# Side-chain replacements in a minibinder against a DUF177 protein

The starting design is a 78-residue minibinder that lays two helices across strands, loops and a helix of its target, a DUF177 domain-containing protein from Chloroflexota.

Target: MKFNVSEILFQKAGFVSSLNIEDYIRVGDKDLFVVGRGEFLRTDKGIWVSARIDTEIEIECGRCLNKFPFGINFDVEEEVFPSSGFTSESVLEKEEQVGISLIDANNMLDISNMVVQYIDISMPITVKCDVQCKGLCVRCGINLNSNSCKCQTDSINDGWNILSTTRIIERKQEN

Starting binder: NLIKKIIKMIIKLMIQKKNIEKRLKKYEKIRDELEKKGKNGKDLDDVEEGIKLLKRFIEFLKKQINKLIPKLIKEILS

This is the structural model for those sequences.
Amino acid sequence: MKFNVSEILFQKAGFVSSLNIEDYIRVGDKDLFVVGRGEFLRTDKGIWVSARIDTEIEIECGRCLNKFPFGINFDVEEEVFPSSGFTSESVLEKEEQVGISLIDANNMLDISNMVVQYIDISMPITVKCDVQCKGLCVRCGINLNSNSCKCQTDSINDGWNILSTTRIIERKQEN
Amino acid sequence: NLIKKIIKMIIKLMIQKKNIEKRLKKYEKIRDELEKKGKNGKDLDDVEEGIKLLKRFIEFLKKQINKLIPKLIKEILS
């Protein structure tokens, strides 16, 4: 996600420009389509990036392991600095720019890594595909939402399996 | 690991907030010097507008950190 910010950098502090995002971004081994709206705000030292971003990820159900689409959204607010035109002779100026100097010598701003960081922290921990998801059979692994199986009675009659199964089922249900 | 990523983001935002707070103090000092000299007009207005902008950034960073802390706690407890 690259933007030419040359015209914004020539403006006075307080100038506002529209930011529109409609692009693909690499997250892990997948490309995600991201949509966003916001603004660039010219500061005395750089550009403040402000945007609301929406995307859709593929996640696994915590019970049946089916993959399904899940929407995430978040706000991005960060100040970015140019790498050119001014010497970074002051240690304080370098510290202010550490990890956030995203404008290259051609005045191209790339916010891709910034957006990936926000996507990463917006990922859900565990979700169900449905509130009434039945999960997988603990013995054969079949998806109980669309199938049924006959495994239940034969394994329960083993003495050690009855005790272990009862403890495992209780811990699994409490999760 | 999501816990690690949330912690890294919180630390990043706190560092950014601290840097903006330092910058605000510099601007407030400049404003006080201009007021001492009895300067009014565009220079003082520009400095005060900069102060207002930096305060807005600090509030946003504070709100973002406050959103992430409950998410971190929820992640740890799950």

The binder's first helix rests M9 against target Q117, Y118 and I121 and pairs basic side chains with nearby acidic ones. Its second helix covers target L41, W48 and E77 on the strands. All structures and binding changes here are computed predictions, not experimental observations. Each design is made from the best one so far, called the parent.

1. Q: Binder K5 forms a salt bridge with target D120, while binder K71 grazes target I121, S122 and M123. Would you expect K5L/K71F to destabilise the complex?

A: Yes, the complex is predicted to be much less stable. Both new side chains lie against target I121, L5 also meets target Q117 and D120, and the binder shifts position. The salt bridge is gone, but neither replacement can be blamed alone.

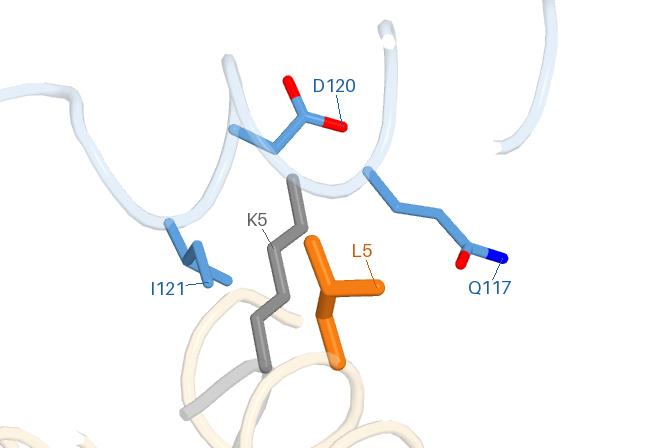
K5L beside target Q117, D120 and I121, with the old side chain gray, the new one orange and target residues blue. Here and below, any dashes link polar atoms that lie close in one sampled model; the description keeps to bonds found in a majority of the models.

2. Q: Binder G50 and L61 make no lasting contact with the target. True or false: G50Q/L61I would outperform the parent.

A: True, it is predicted to bind better and becomes the parent. Q50 brushes target A13, G14 and D44, I61 has no steady partner, and binder Y27 settles against target D44. A closer fit around that loop may help, though the replacements are not tested separately.

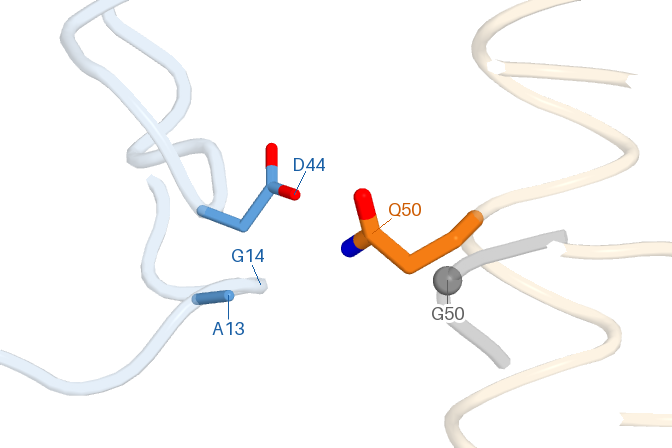
G50Q near target A13, G14 and D44.

3. Q: Binder L2 lightly touches target D120, and binder F57 rests on target W48. Does L2A/F57Y improve, impair or maintain binding?

A: It likely impairs binding, and the parent stays. A2 loses contact, while Y57 keeps target W48 and adds target E77. Either the shorter reach of alanine or the cost of burying a tyrosine hydroxyl could be responsible.

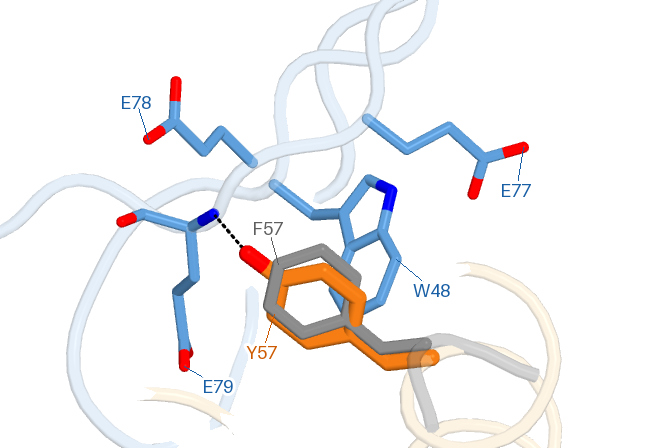
F57Y with target W48, E77, E78 and E79.

4. Q: Binder K5 pairs with target D120. Binder R23 forms salt bridges with target D44 and E79 and lies along target K45. Would K5N/R23E destabilise the complex?

A: Yes, a large loss of stability is predicted. N5 only skims target I121, E23 sits near the like-charged target D44, and binder Y27 stops packing there. Lost salt bridges and added repulsion plausibly combine.

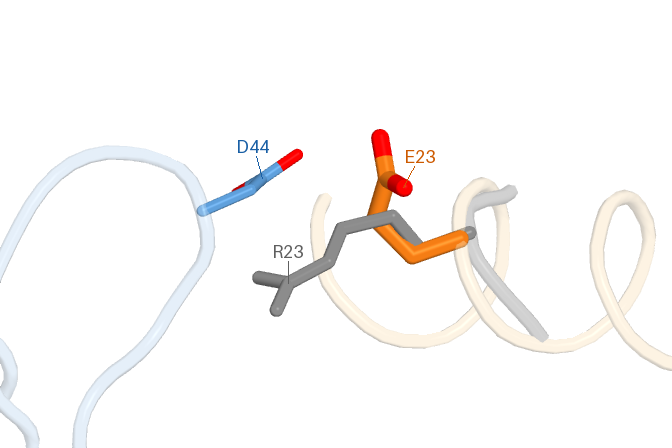
R23E near target D44, with the old binder laid onto the new pose.

5. Q: Binder L2 just reaches target D120, and binder L53 sits against target L41. True or false: L2M/L53M would bind better than the parent.

A: True, by prediction, and both replacements carry forward. M2 contacts target D120, I121 and M123, while M53 spans target L41 and T43. Long, flexible methionines may fit these surfaces better, outweighing a lost hydrogen bond from binder K71 to the target I121 backbone.

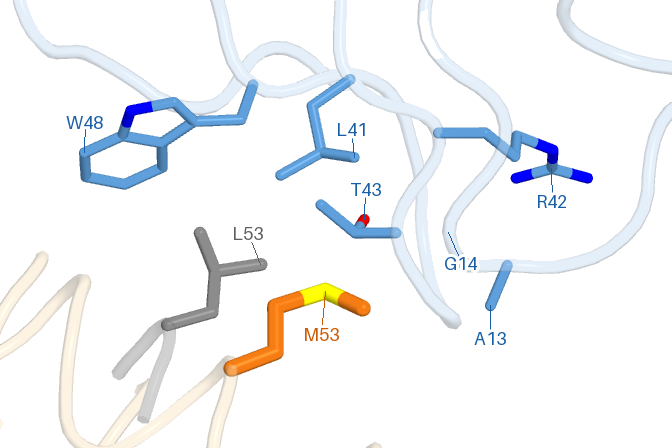
L53M among target L41, T43, W48 and their neighbours.

6. Q: Binder R23 still bridges target D44 and E79. Estimate whether R23Y improves, impairs or maintains binding.

A: Predicted binding falls sharply. Y23 makes only glancing contact with target K45, E79 and F81, and binder M2 and I6 lose their packing against target I121. Two new hydrogen bonds to the target backbone apparently cannot make up for arginine's charge pairing.

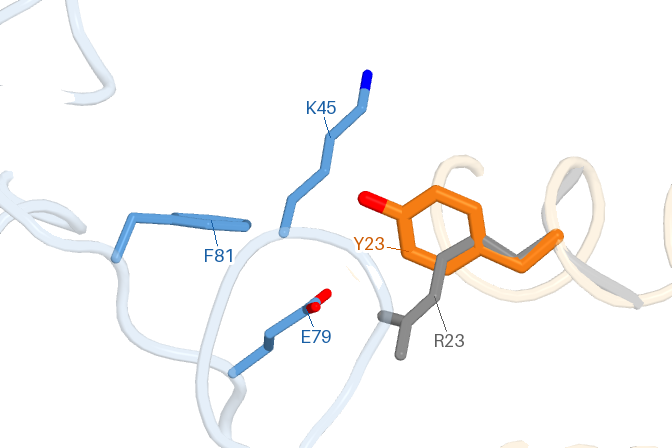
R23Y near target K45, E79 and F81, with the old binder laid onto the new pose.

7. Q: Binder L13 grazes target E77 and Y118, and binder R23 holds target D44 and E79. Would you expect L13I/R23Q to destabilise the complex?

A: Yes, the modelled complex is far less stable. Neither new residue keeps steady contact, although binder R56 gains a salt bridge with target E39. Neutral glutamine probably cannot stand in for arginine, but L13I may also contribute.

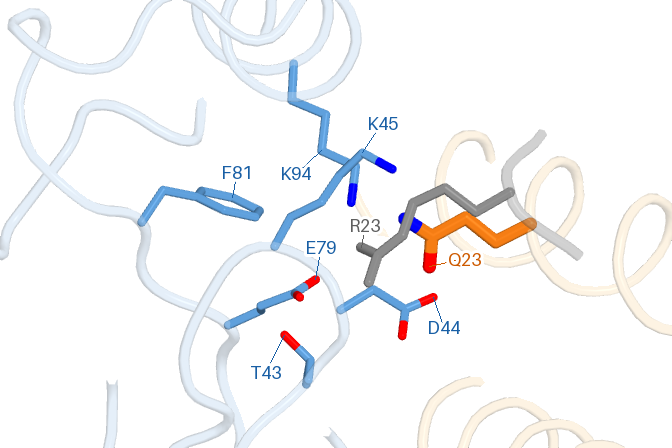
R23Q with target D44, K45, E79 and surrounding residues.

8. Q: Binder K22 forms a salt bridge with target E96, and binder R56 brushes target L41. True or false: K22R/R56S would outperform the parent.

A: False, the two are predicted to tie, so the parent stays. Neither R22 nor S56 engages the target, suggesting that the old contacts add little.

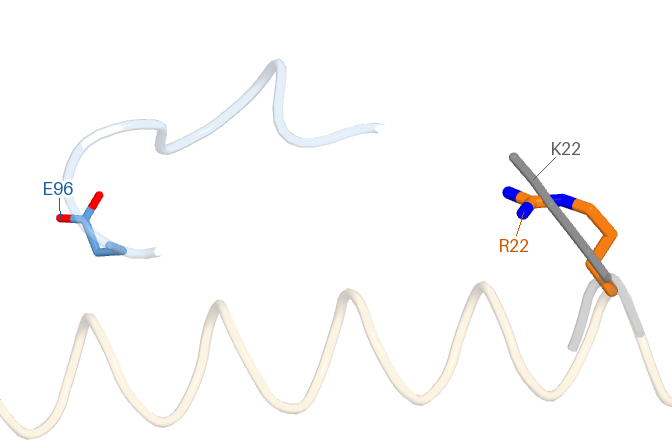
K22R and target E96.

9. Q: Binder R23 pairs with target D44 and E79, while binder F57 now covers target L41, T43 and W48. Does R23Q/F57V improve, impair or maintain binding?

A: It is expected to impair binding severely. Q23 scarcely reaches the two acids, V57 retains only target W48, and binder F60 loses its contact with that ring. Charge pairing and nonpolar coverage both shrink, and either could matter.

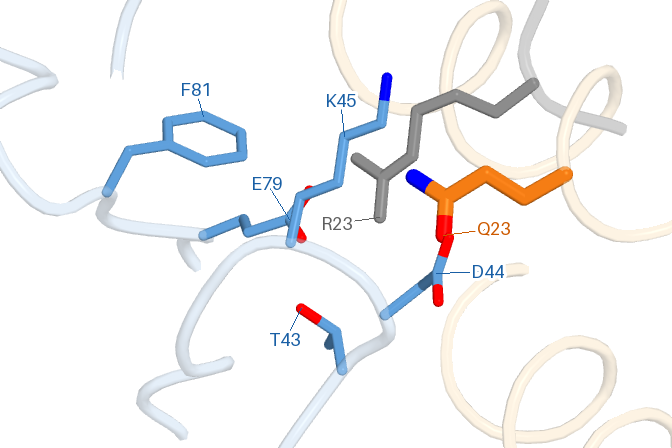
R23Q beside target T43, D44, K45, E79 and F81.

10. Q: Binder F60 lies against target W48 and E77. Would you expect F60K to destabilise the complex?

A: No, the complex is predicted to be stabilised, and this design becomes the parent. K60 keeps both contacts and adds a salt bridge with target E77, which binder Q64 now also touches. Lysine seems to suit this mixed surface, offering a hydrocarbon stem to the ring and a positive tip to the acid.

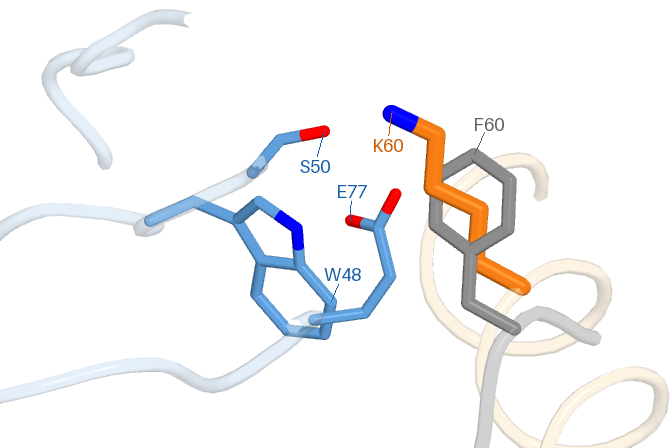
F60K with target W48, S50 and E77.

11. Q: Binder K5 pairs with target D120, while binder K8 has no steady partner. True or false: K5L/K8R would outperform the parent.

A: False, computed binding is about equal, and the parent is kept. L5 skims target D120 and I121, and R8 stays unengaged. The salt bridge appears dispensable here, hinting that design 1 suffers from K71F or from its different parent.

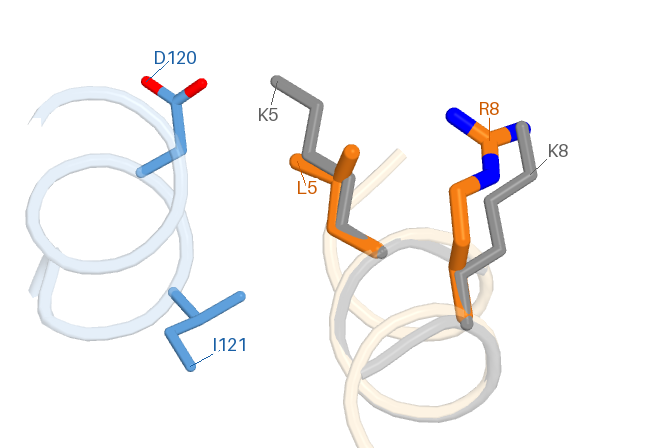
K5L/K8R with target D120 and I121.

12. Q: Binder N19 makes no lasting contact, and binder K74 leans on target I125. Estimate the effect of N19A/K74R on binding.

A: Predicted binding is maintained, and neither replacement is kept. A19 remains free and R74 still meets target I125, which presumably accepts either long side chain.

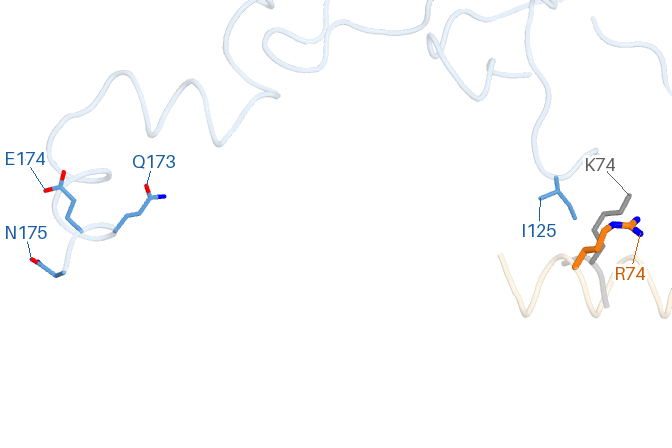
K74R near target I125, Q173, E174 and N175.

13. Q: Binder R23 bridges target D44 and E79 beside target K45. Would R23E alone destabilise the complex?

A: Yes, it is predicted to be less stable. E23 gains a salt bridge with target K45 but faces the negative target D44. Binder K26 also nears target K45, and binder M53 leaves target T43. The site seems to prefer a positive charge despite its own lysine.

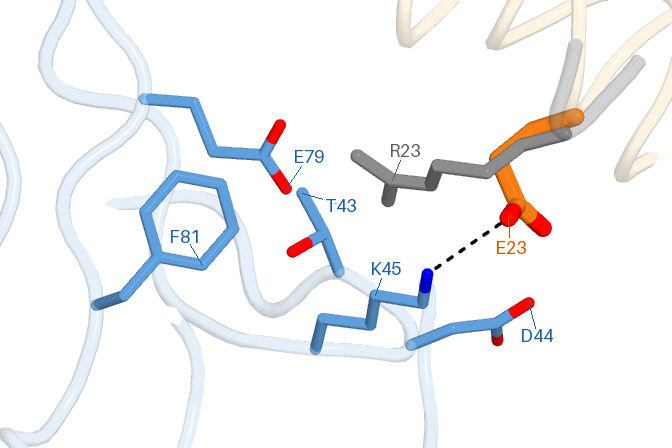
R23E among target T43, D44, K45, E79 and F81.

14. Q: Binder L68 only lightly touches target I121 in this parent. True or false: L68M would bind better.

A: False, a tie is predicted, and the parent stays. M68 sits more fully against target I121, so the added contact does not account for the result.

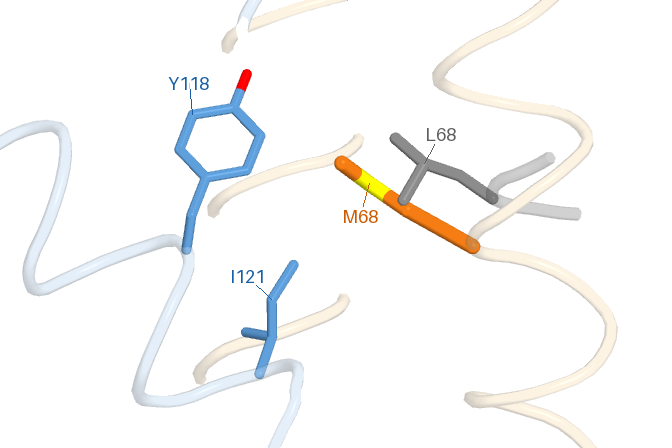
L68M beside target Y118 and I121.

15. Q: Binder K5 pairs with target D120, and binder Q50 grazes target A13 and D44. Does K5L/Q50N improve, impair or maintain binding?

A: It is expected to maintain binding, leaving the parent in place. L5 brushes target D120 and I121, and N50 keeps glutamine's light contacts. The salt bridge again looks optional, and the shorter amide seems adequate.

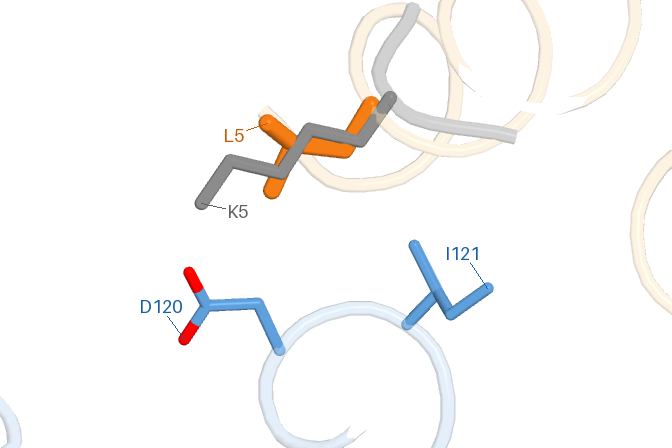
K5L near target D120 and I121.

The best overall is design 10, which carries L2M/G50Q/L53M/F60K/L61I and is predicted to bind far better than the start, with a confidently modelled interface.

Final binder: NMIKKIIKMIIKLMIQKKNIEKRLKKYEKIRDELEKKGKNGKDLDDVEEQIKMLKRFIEKIKKQINKLIPKLIKEILS

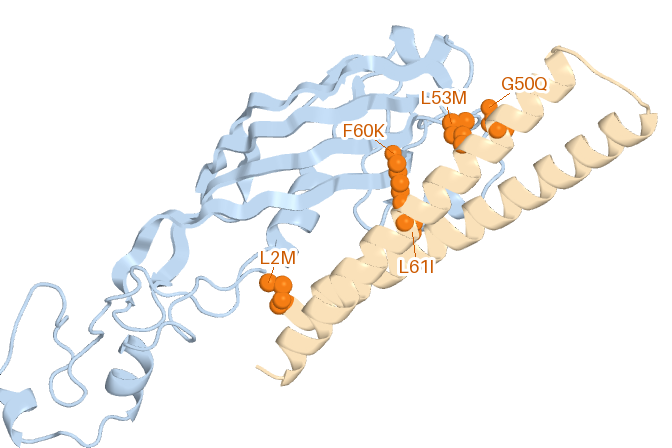
The final complex, with the target pale blue, the binder pale orange and side chains that differ from the start as orange spheres.

The predictions favor arginine at binder position 23, bridging target D44 and E79, and lysine at 60, spanning target W48 and E77. They also favor nonpolar coverage of two patches: binder M53, F57 and I61 over target L41, T43 and W48, and binder M2, I6 and M9 around target I121. The methionines at 2 and 53 are supported only as a pair, as are Q50 and I61, while I6 and M9 are never varied.

Binder positions 8, 19, 22, 56, 68 and 74 appear to tolerate the replacements tried, and leucine at 5 is tolerated in the final background. The predictions argue against neutral or acidic residues at 23, and against the combinations K5L/K71F and L2A/F57Y.